Engineer: How does a nanobody grip a surface where aromatic rings, which favor burial, sit among arginines and lysines, which need water or polar partners? That is the problem on Binder of sperm protein homolog 1-like, from Eutheria.

The target is: MAWHWGLLLAWVCLLHSAVALLEEETITHFPEIRDGECVFPFYYKNGTHYDCIKGKAKHKWCSLNETYKGYWKYCAREDFASCVFPFWYRRLIYWECTDDGNAFGRKWCSLTQNFNKDRVWKYC

The starting nanobody, numbered sequentially rather than by an antibody scheme, is: QLQLVESGGGLVQAGGSLRLSCTASGSTDIIGWFRQGPGKEREFVAYIDYDDGSTYYADSVKGRFTISRDNAKNTLYLQMNSLKSEDTAVYYCAREDRYDPGNTVWGKGTRVTVSS

Folding the sequences together gives this model.
Amino acid sequence: MAWHWGLLLAWVCLLHSAVALLEEETITHFPEIRDGECVFPFYYKNGTHYDCIKGKAKHKWCSLNETYKGYWKYCAREDFASCVFPFWYRRLIYWECTDDGNAFGRKWCSLTQNFNKDRVWKYC
Amino acid sequence: QLQLVESGGGLVQAGGSLRLSCTASGSTDIIGWFRQGPGKEREFVAYIDYDDGSTYYADSVKGRFTISRDNAKNTLYLQMNSLKSEDTAVYYCAREDRYDPGNTVWGKGTRVTVSS
């Protein structure tokens, strides 16, 4: 009976966790799994990314490691990078999204206070 | 150095069609088409958002022009149908610098003349 209640608890937790007990050995063989948080910047294929990216994926996603190692998640609203205000662009200081300099008329913002140095940005 | 090379311009009668091409080296940017008519300022025509593939058109060309991209060939297309005399212009391919939204790389342009 003792292993039956263990089975029952294992049954409830162990759609998560019975595989976790079997996974104890396989956890030593799984890549590191980290819950829930985007790491910015992250390095993937063509460079450094400071916000969620889409590429060929169904939705925008982020890496869970600084160097992409196959661990990722789709981004929730709170995972996306935020504008930093004020920011310095060329000779002006901006307190909001701007289309200044953008030939396509799209509004954008800096992800750091000093865009002139850091050159990381997003569309608004 | 990055270059944008347009082709496909020419003389066409009103109601006809043309397909413009733009070859770009080595970039995954927002890319699009602008045009400059005689005595006019350069104006937006269409662009494609490379990240999600969304397309955007000026009202004056909606339903008549289609922008597309062949990523394998790094080529942008503008299919222009139901051409009007008002579409007479030099058409420019343009891309933005991924690291500075205030930088635009312009092609040399290809002339389109729509005759009545």

Analyst: However plausible, the structures and binding effects here are predictions, not measurements. Each step modifies the reference, meaning the best binder so far.

Engineer: Do Y to V at position 47 and P to L at position 101 improve binding?

Analyst: No, predicted binding declines sharply. Binder Y47 rests against target F104 and R106, while binder P101 nestles among target W108, F115 and W121. The variant has no reliable placement, and neither substitution can be blamed alone.

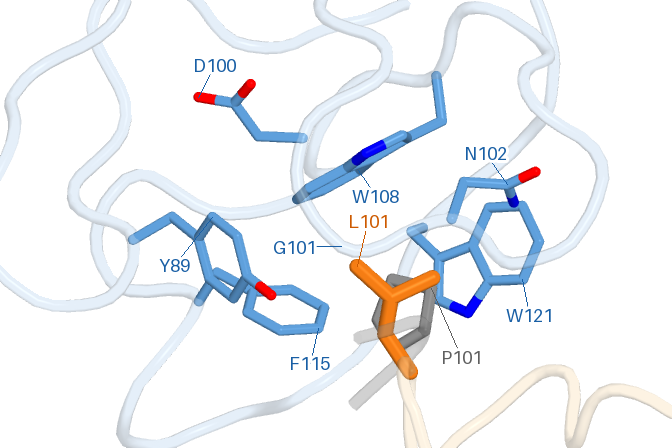
P to L at position 101, old side chain gray and new orange, with target residues including W108, F115 and W121 in blue. Only one of the repeated predictions is pictured each time, with dashes for its possible hydrogen bonds; the text counts only contacts that most of the models share.

Engineer: Is binding preserved with D to E at position 49 and D to T at position 100?

Analyst: No, it's predicted to be greatly reduced. Binder D49 and D100 form salt bridges with target R106 and R119, respectively. Lengthening one acid and removing the other may explain why no clear binding mode emerges.

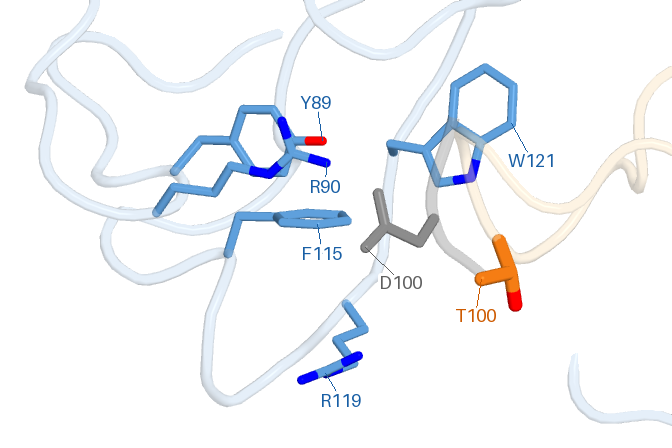
D to T at position 100, with target Y89, F115 and R119.

Engineer: Do D to Y at position 100 and N to L at position 103 make a stronger binder?

Analyst: No, a far weaker one is predicted, with no settled pose. Binder N103 only grazes target R90 and G101, so losing the acid is the likelier cause.

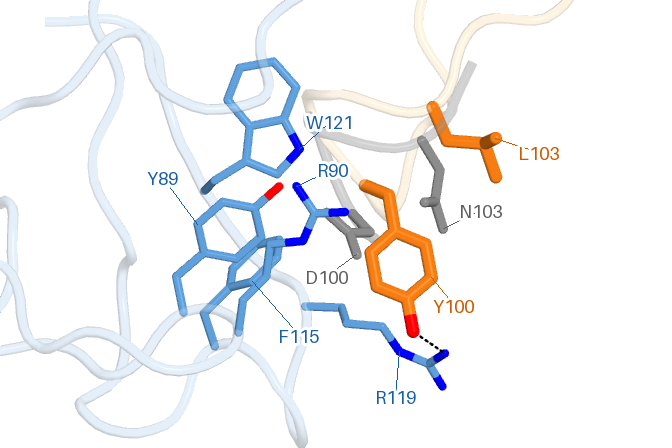
D to Y at position 100 and N to L at position 103, with target Y89, R90 and R119.

Engineer: Is R to L at position 98 with D to M at position 100 affinity-enhancing or affinity-reducing?

Analyst: It's expected to be strongly reducing, and the complex is uncertain. Binder R98 hydrogen-bonds to target W121 through its backbone, which leucine could also do, so suspicion again falls on the missing acid.

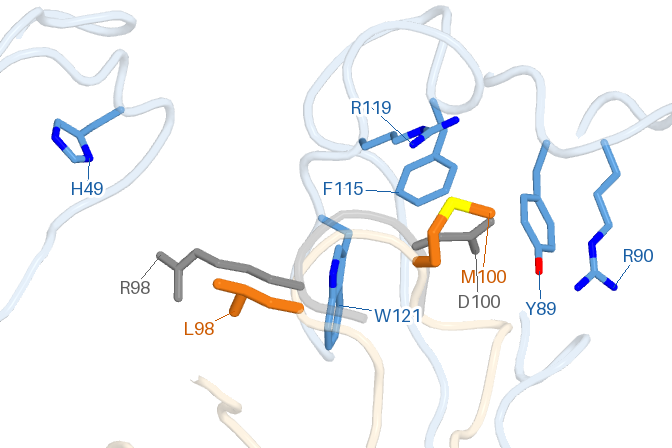
R to L at position 98 and D to M at position 100, with target H49, R119 and W121.

Engineer: Is E to R at position 96 expected to increase affinity?

Analyst: No, a decrease is expected. Both residues touch target W121 and Y123 and hydrogen-bond to the latter, so the contacts don't explain it. Charge reversal may sit poorly on this basic surface.

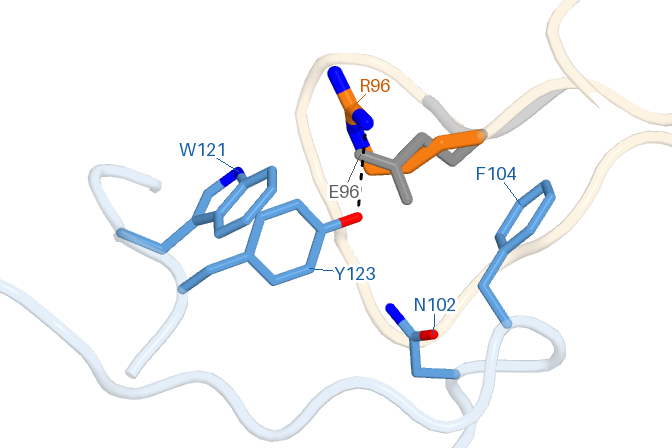
E to R at position 96, with target W121 and Y123.

Engineer: Does E to R at position 96 with D to E at position 100 give a better binder?

Analyst: No, a much poorer one is predicted, without a dependable pose. This exceeds the loss from binder R96 alone, suggesting that position 100 needs aspartate's length as well as its charge to meet target Y89 and R119.

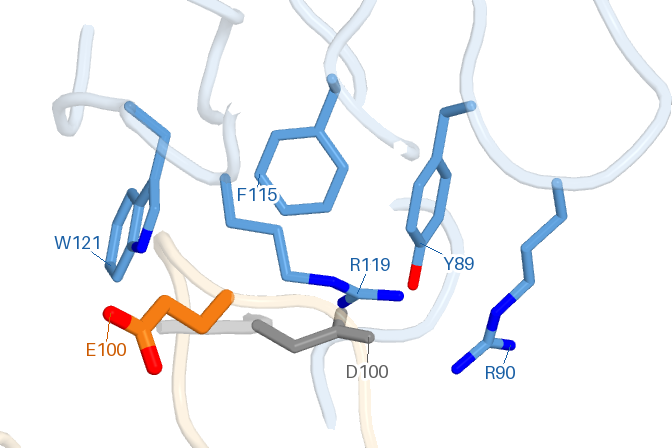
D to E at position 100, laid onto the earlier design's pose, with target Y89 and R119.

Engineer: Does P to Y at position 101 improve binding?

Analyst: No, computed binding declines steeply, and no convincing pose remains. Proline fits against three target aromatics while its backbone hydrogen-bonds to target N102. Tyrosine may be too bulky, and it releases proline's constraint on the loop.

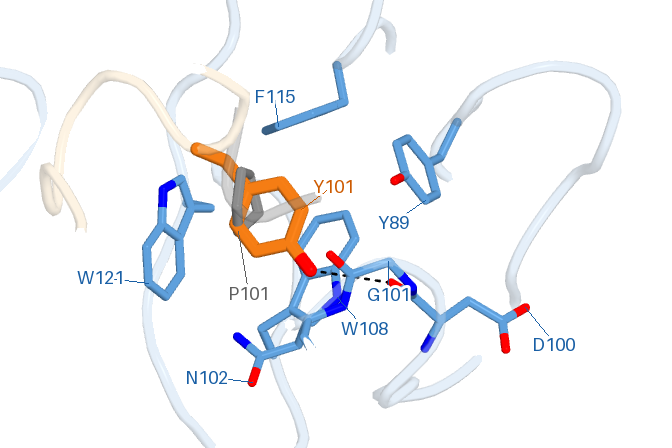
P to Y at position 101, with target N102, W108, F115 and W121.

Engineer: Is binding preserved with D to V at position 100 and P to M at position 101?

Analyst: No, modelled binding is greatly reduced and the placement is unclear. Hydrophobic side chains apparently cannot replace the salt bridge and rigid ring together.

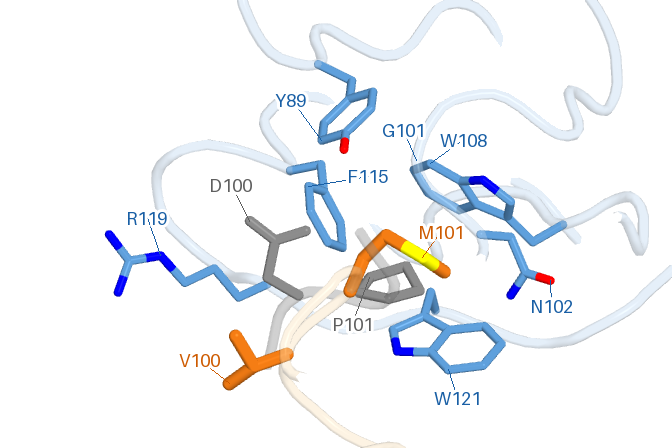
D to V at position 100 and P to M at position 101, with target Y89, W108 and R119.

Engineer: Does Y to E at position 47 make a stronger binder?

Analyst: No, it's predicted to be about equivalent, so the reference stays. Glutamate keeps contact with target F104 but not R106, and binder I30 leaves target Y123. Perhaps compensating, binder A94 meets target F104, and binder T104 hydrogen-bonds to the target backbone at G101 and A103.

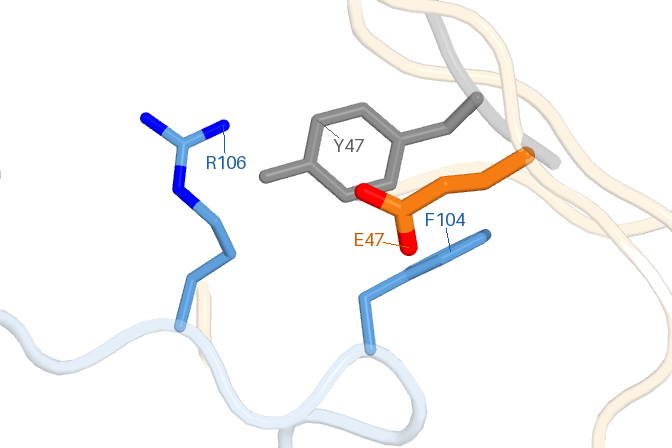
Y to E at position 47, with target F104 and R106.

Engineer: Is E to R at position 96 with P to V at position 101 enhancing or reducing?

Analyst: It's expected to reduce affinity greatly, leaving no trustworthy pose. Beyond the charge reversal, even compact valine seems a poor stand-in for proline against the target's aromatic rings.

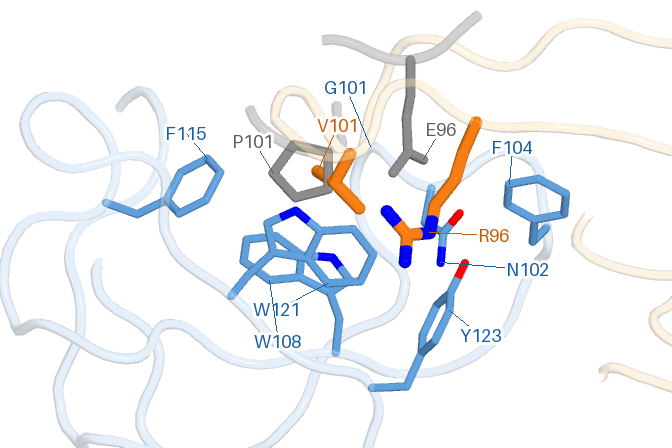
E to R at position 96 and P to V at position 101, with target W108, W121 and Y123.

Engineer: Should P to Q at position 101 increase affinity?

Analyst: No, a large decrease is expected, again without a defined complex. Polar, aromatic and aliphatic replacements all appear in much poorer variants, suggesting that proline's shape and rigidity matter.

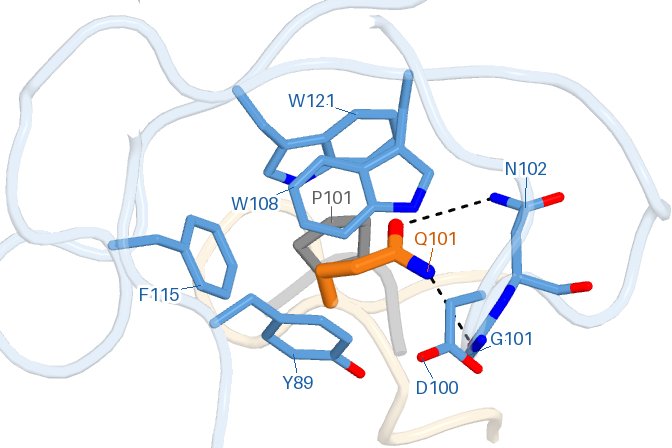
P to Q at position 101, with target W108, F115 and W121.

Engineer: Do A to I at position 94 and D to N at position 97 give a better binder?

Analyst: No, a poorer one is predicted. Isoleucine reaches target F104 more fully, while position 97 still only skims target W121. Other contacts form, but binder I30 loses target F104 and Y123, so the added bulk may displace useful packing.

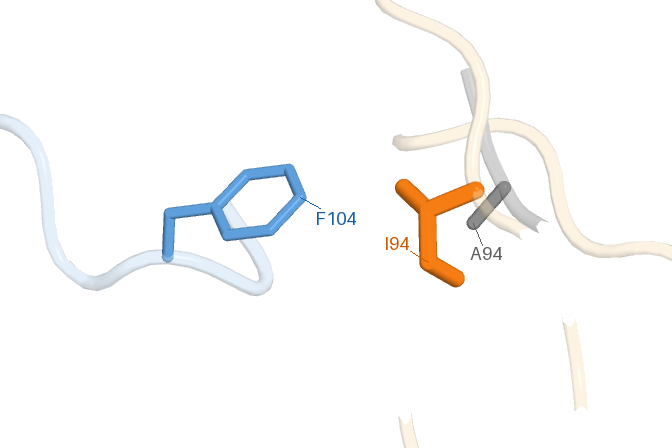
A to I at position 94, with target F104.

Engineer: Do Y to F at position 99 and G to A at position 102 improve binding?

Analyst: No, predicted binding declines. Glancing contacts become closer: binder F99 meets target R119, and binder A102 meets target Y89 and G101. However, binder D100 loses target F115, perhaps because the loop shifts.

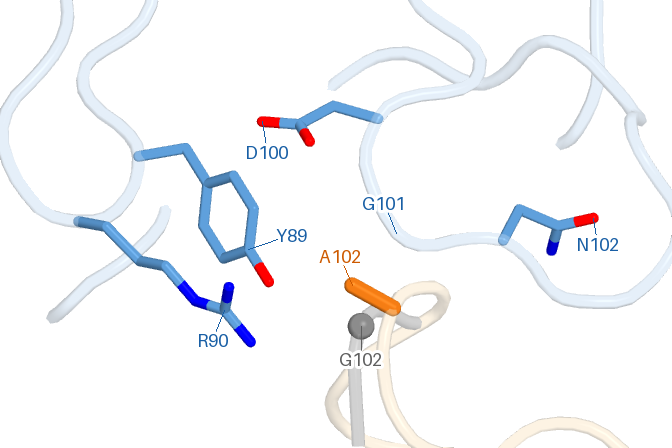
G to A at position 102, with target Y89 and G101.

Engineer: Is binding preserved with D to L at position 51 and Y to F at position 99?

Analyst: Preserved and improved, by prediction, so this becomes the reference. Binder position 51 trades a salt bridge with target K60 for packing against target Y44, K45, H49 and I53. Binder Y50 and D52 also reach target K45 and G55. Binder F99 stays peripheral, so burying leucine is the likelier cause, though it isn't isolated.

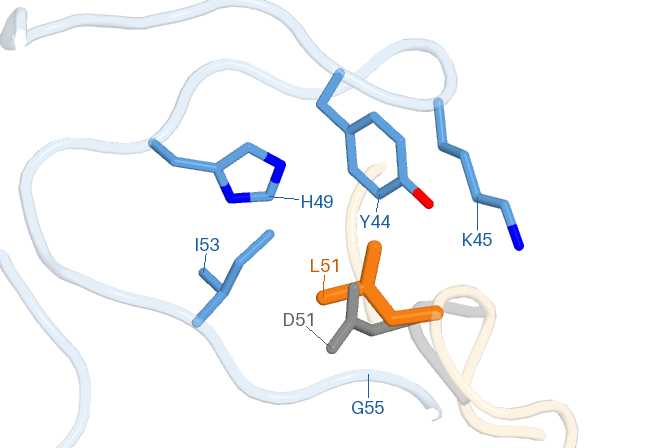
D to L at position 51, the old binder laid onto the new pose, with target Y44, K45, H49 and I53.

Engineer: Do I to R at position 30 and Y to W at position 47 make a stronger binder than that reference?

Analyst: Yes, predicted stronger, and both carry forward. Both positions still touch target F104, and binder R30 stays beside target R106 despite their like charges. Binder E96 gains a salt bridge to that target arginine, possibly offsetting the repulsion. Binder F99 gains a backbone hydrogen bond to target R119, while binder L51 loses target I53. Neither substitution earns sole credit.

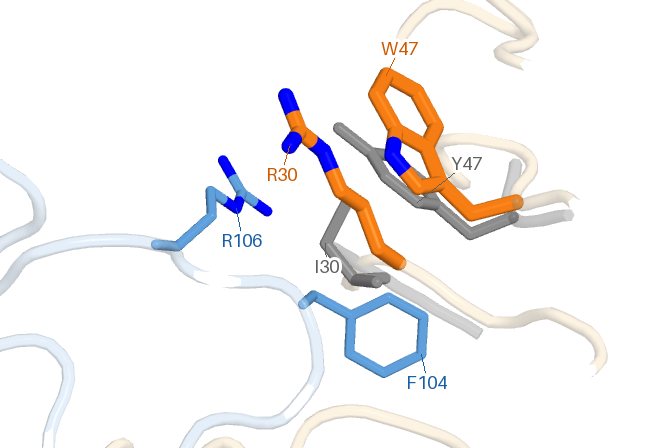
I to R at position 30 and Y to W at position 47, with target F104 and R106.

Engineer: Is F to S at position 99 affinity-enhancing or affinity-reducing?

Analyst: It's expected to be enhancing, and this step sets the new reference. The backbone hydrogen bond to target R119 persists, and binder R98 now lies against target H49. A smaller side chain may let the loop settle.

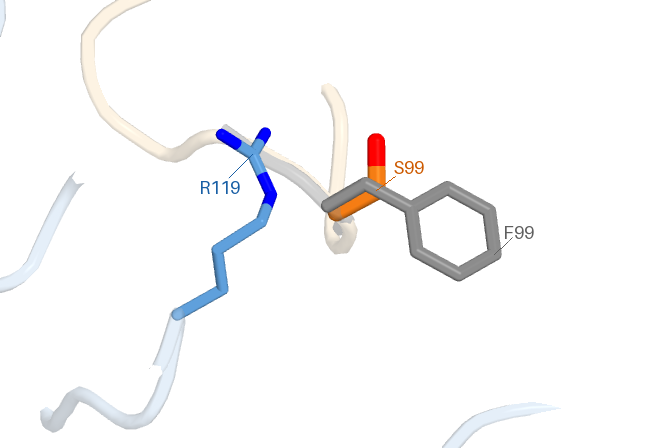
F to S at position 99, with target R119.

Engineer: Should E to R at position 96 and D to G at position 100 increase affinity?

Analyst: No, a large decrease is expected, with no credible pose, so the reference stands. Binder E96 pairs with target R106, and binder D100 with target R90 and R119. Removing both acids probably leaves those arginines without partners.

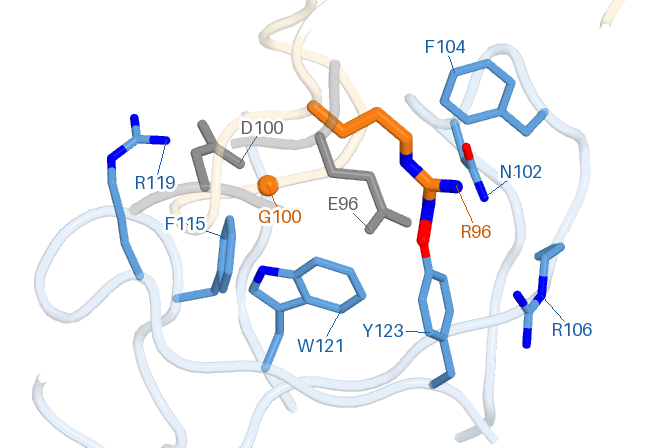
E to R at position 96 and D to G at position 100, with target R106, R119 and Y123.

Engineer: Which design is best overall?

Analyst: The one carrying R30, W47, L51 and S99, predicted to bind far better than the start: QLQLVESGGGLVQAGGSLRLSCTASGSTDRIGWFRQGPGKEREFVAWIDYLDGSTYYADSVKGRFTISRDNAKNTLYLQMNSLKSEDTAVYYCAREDRSDPGNTVWGKGTRVTVSS

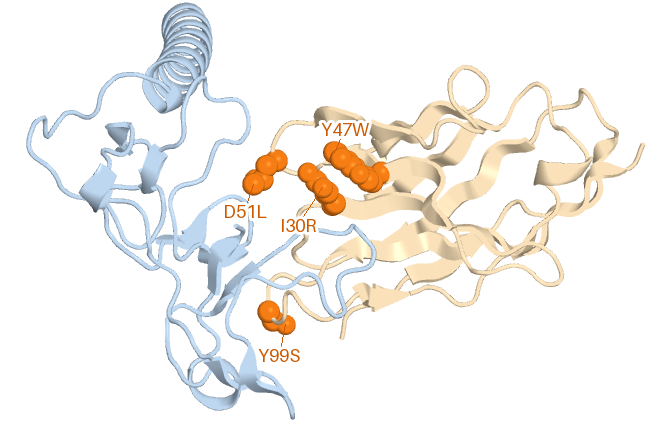
The final complex, target pale blue and binder pale orange, with side chains that differ from the start as orange spheres.

Engineer: What does this target want from a binder?

Analyst: The predictions favor proline at binder position 101 against target W108, F115 and W121, and acids at binder positions 49, 96 and 100 facing the target's arginines. They favor leucine at binder position 51 against target Y44 and K45, and small serine at binder position 99. Binder F34, W47 and W106 cover target A103 and F104, with binder R30 alongside, though position 47 also tolerates glutamate. They disfavor replacing binder P101, putting arginine at position 96 and, on evidence from paired substitutions only, replacing binder D100 or enlarging binder A94 or G102.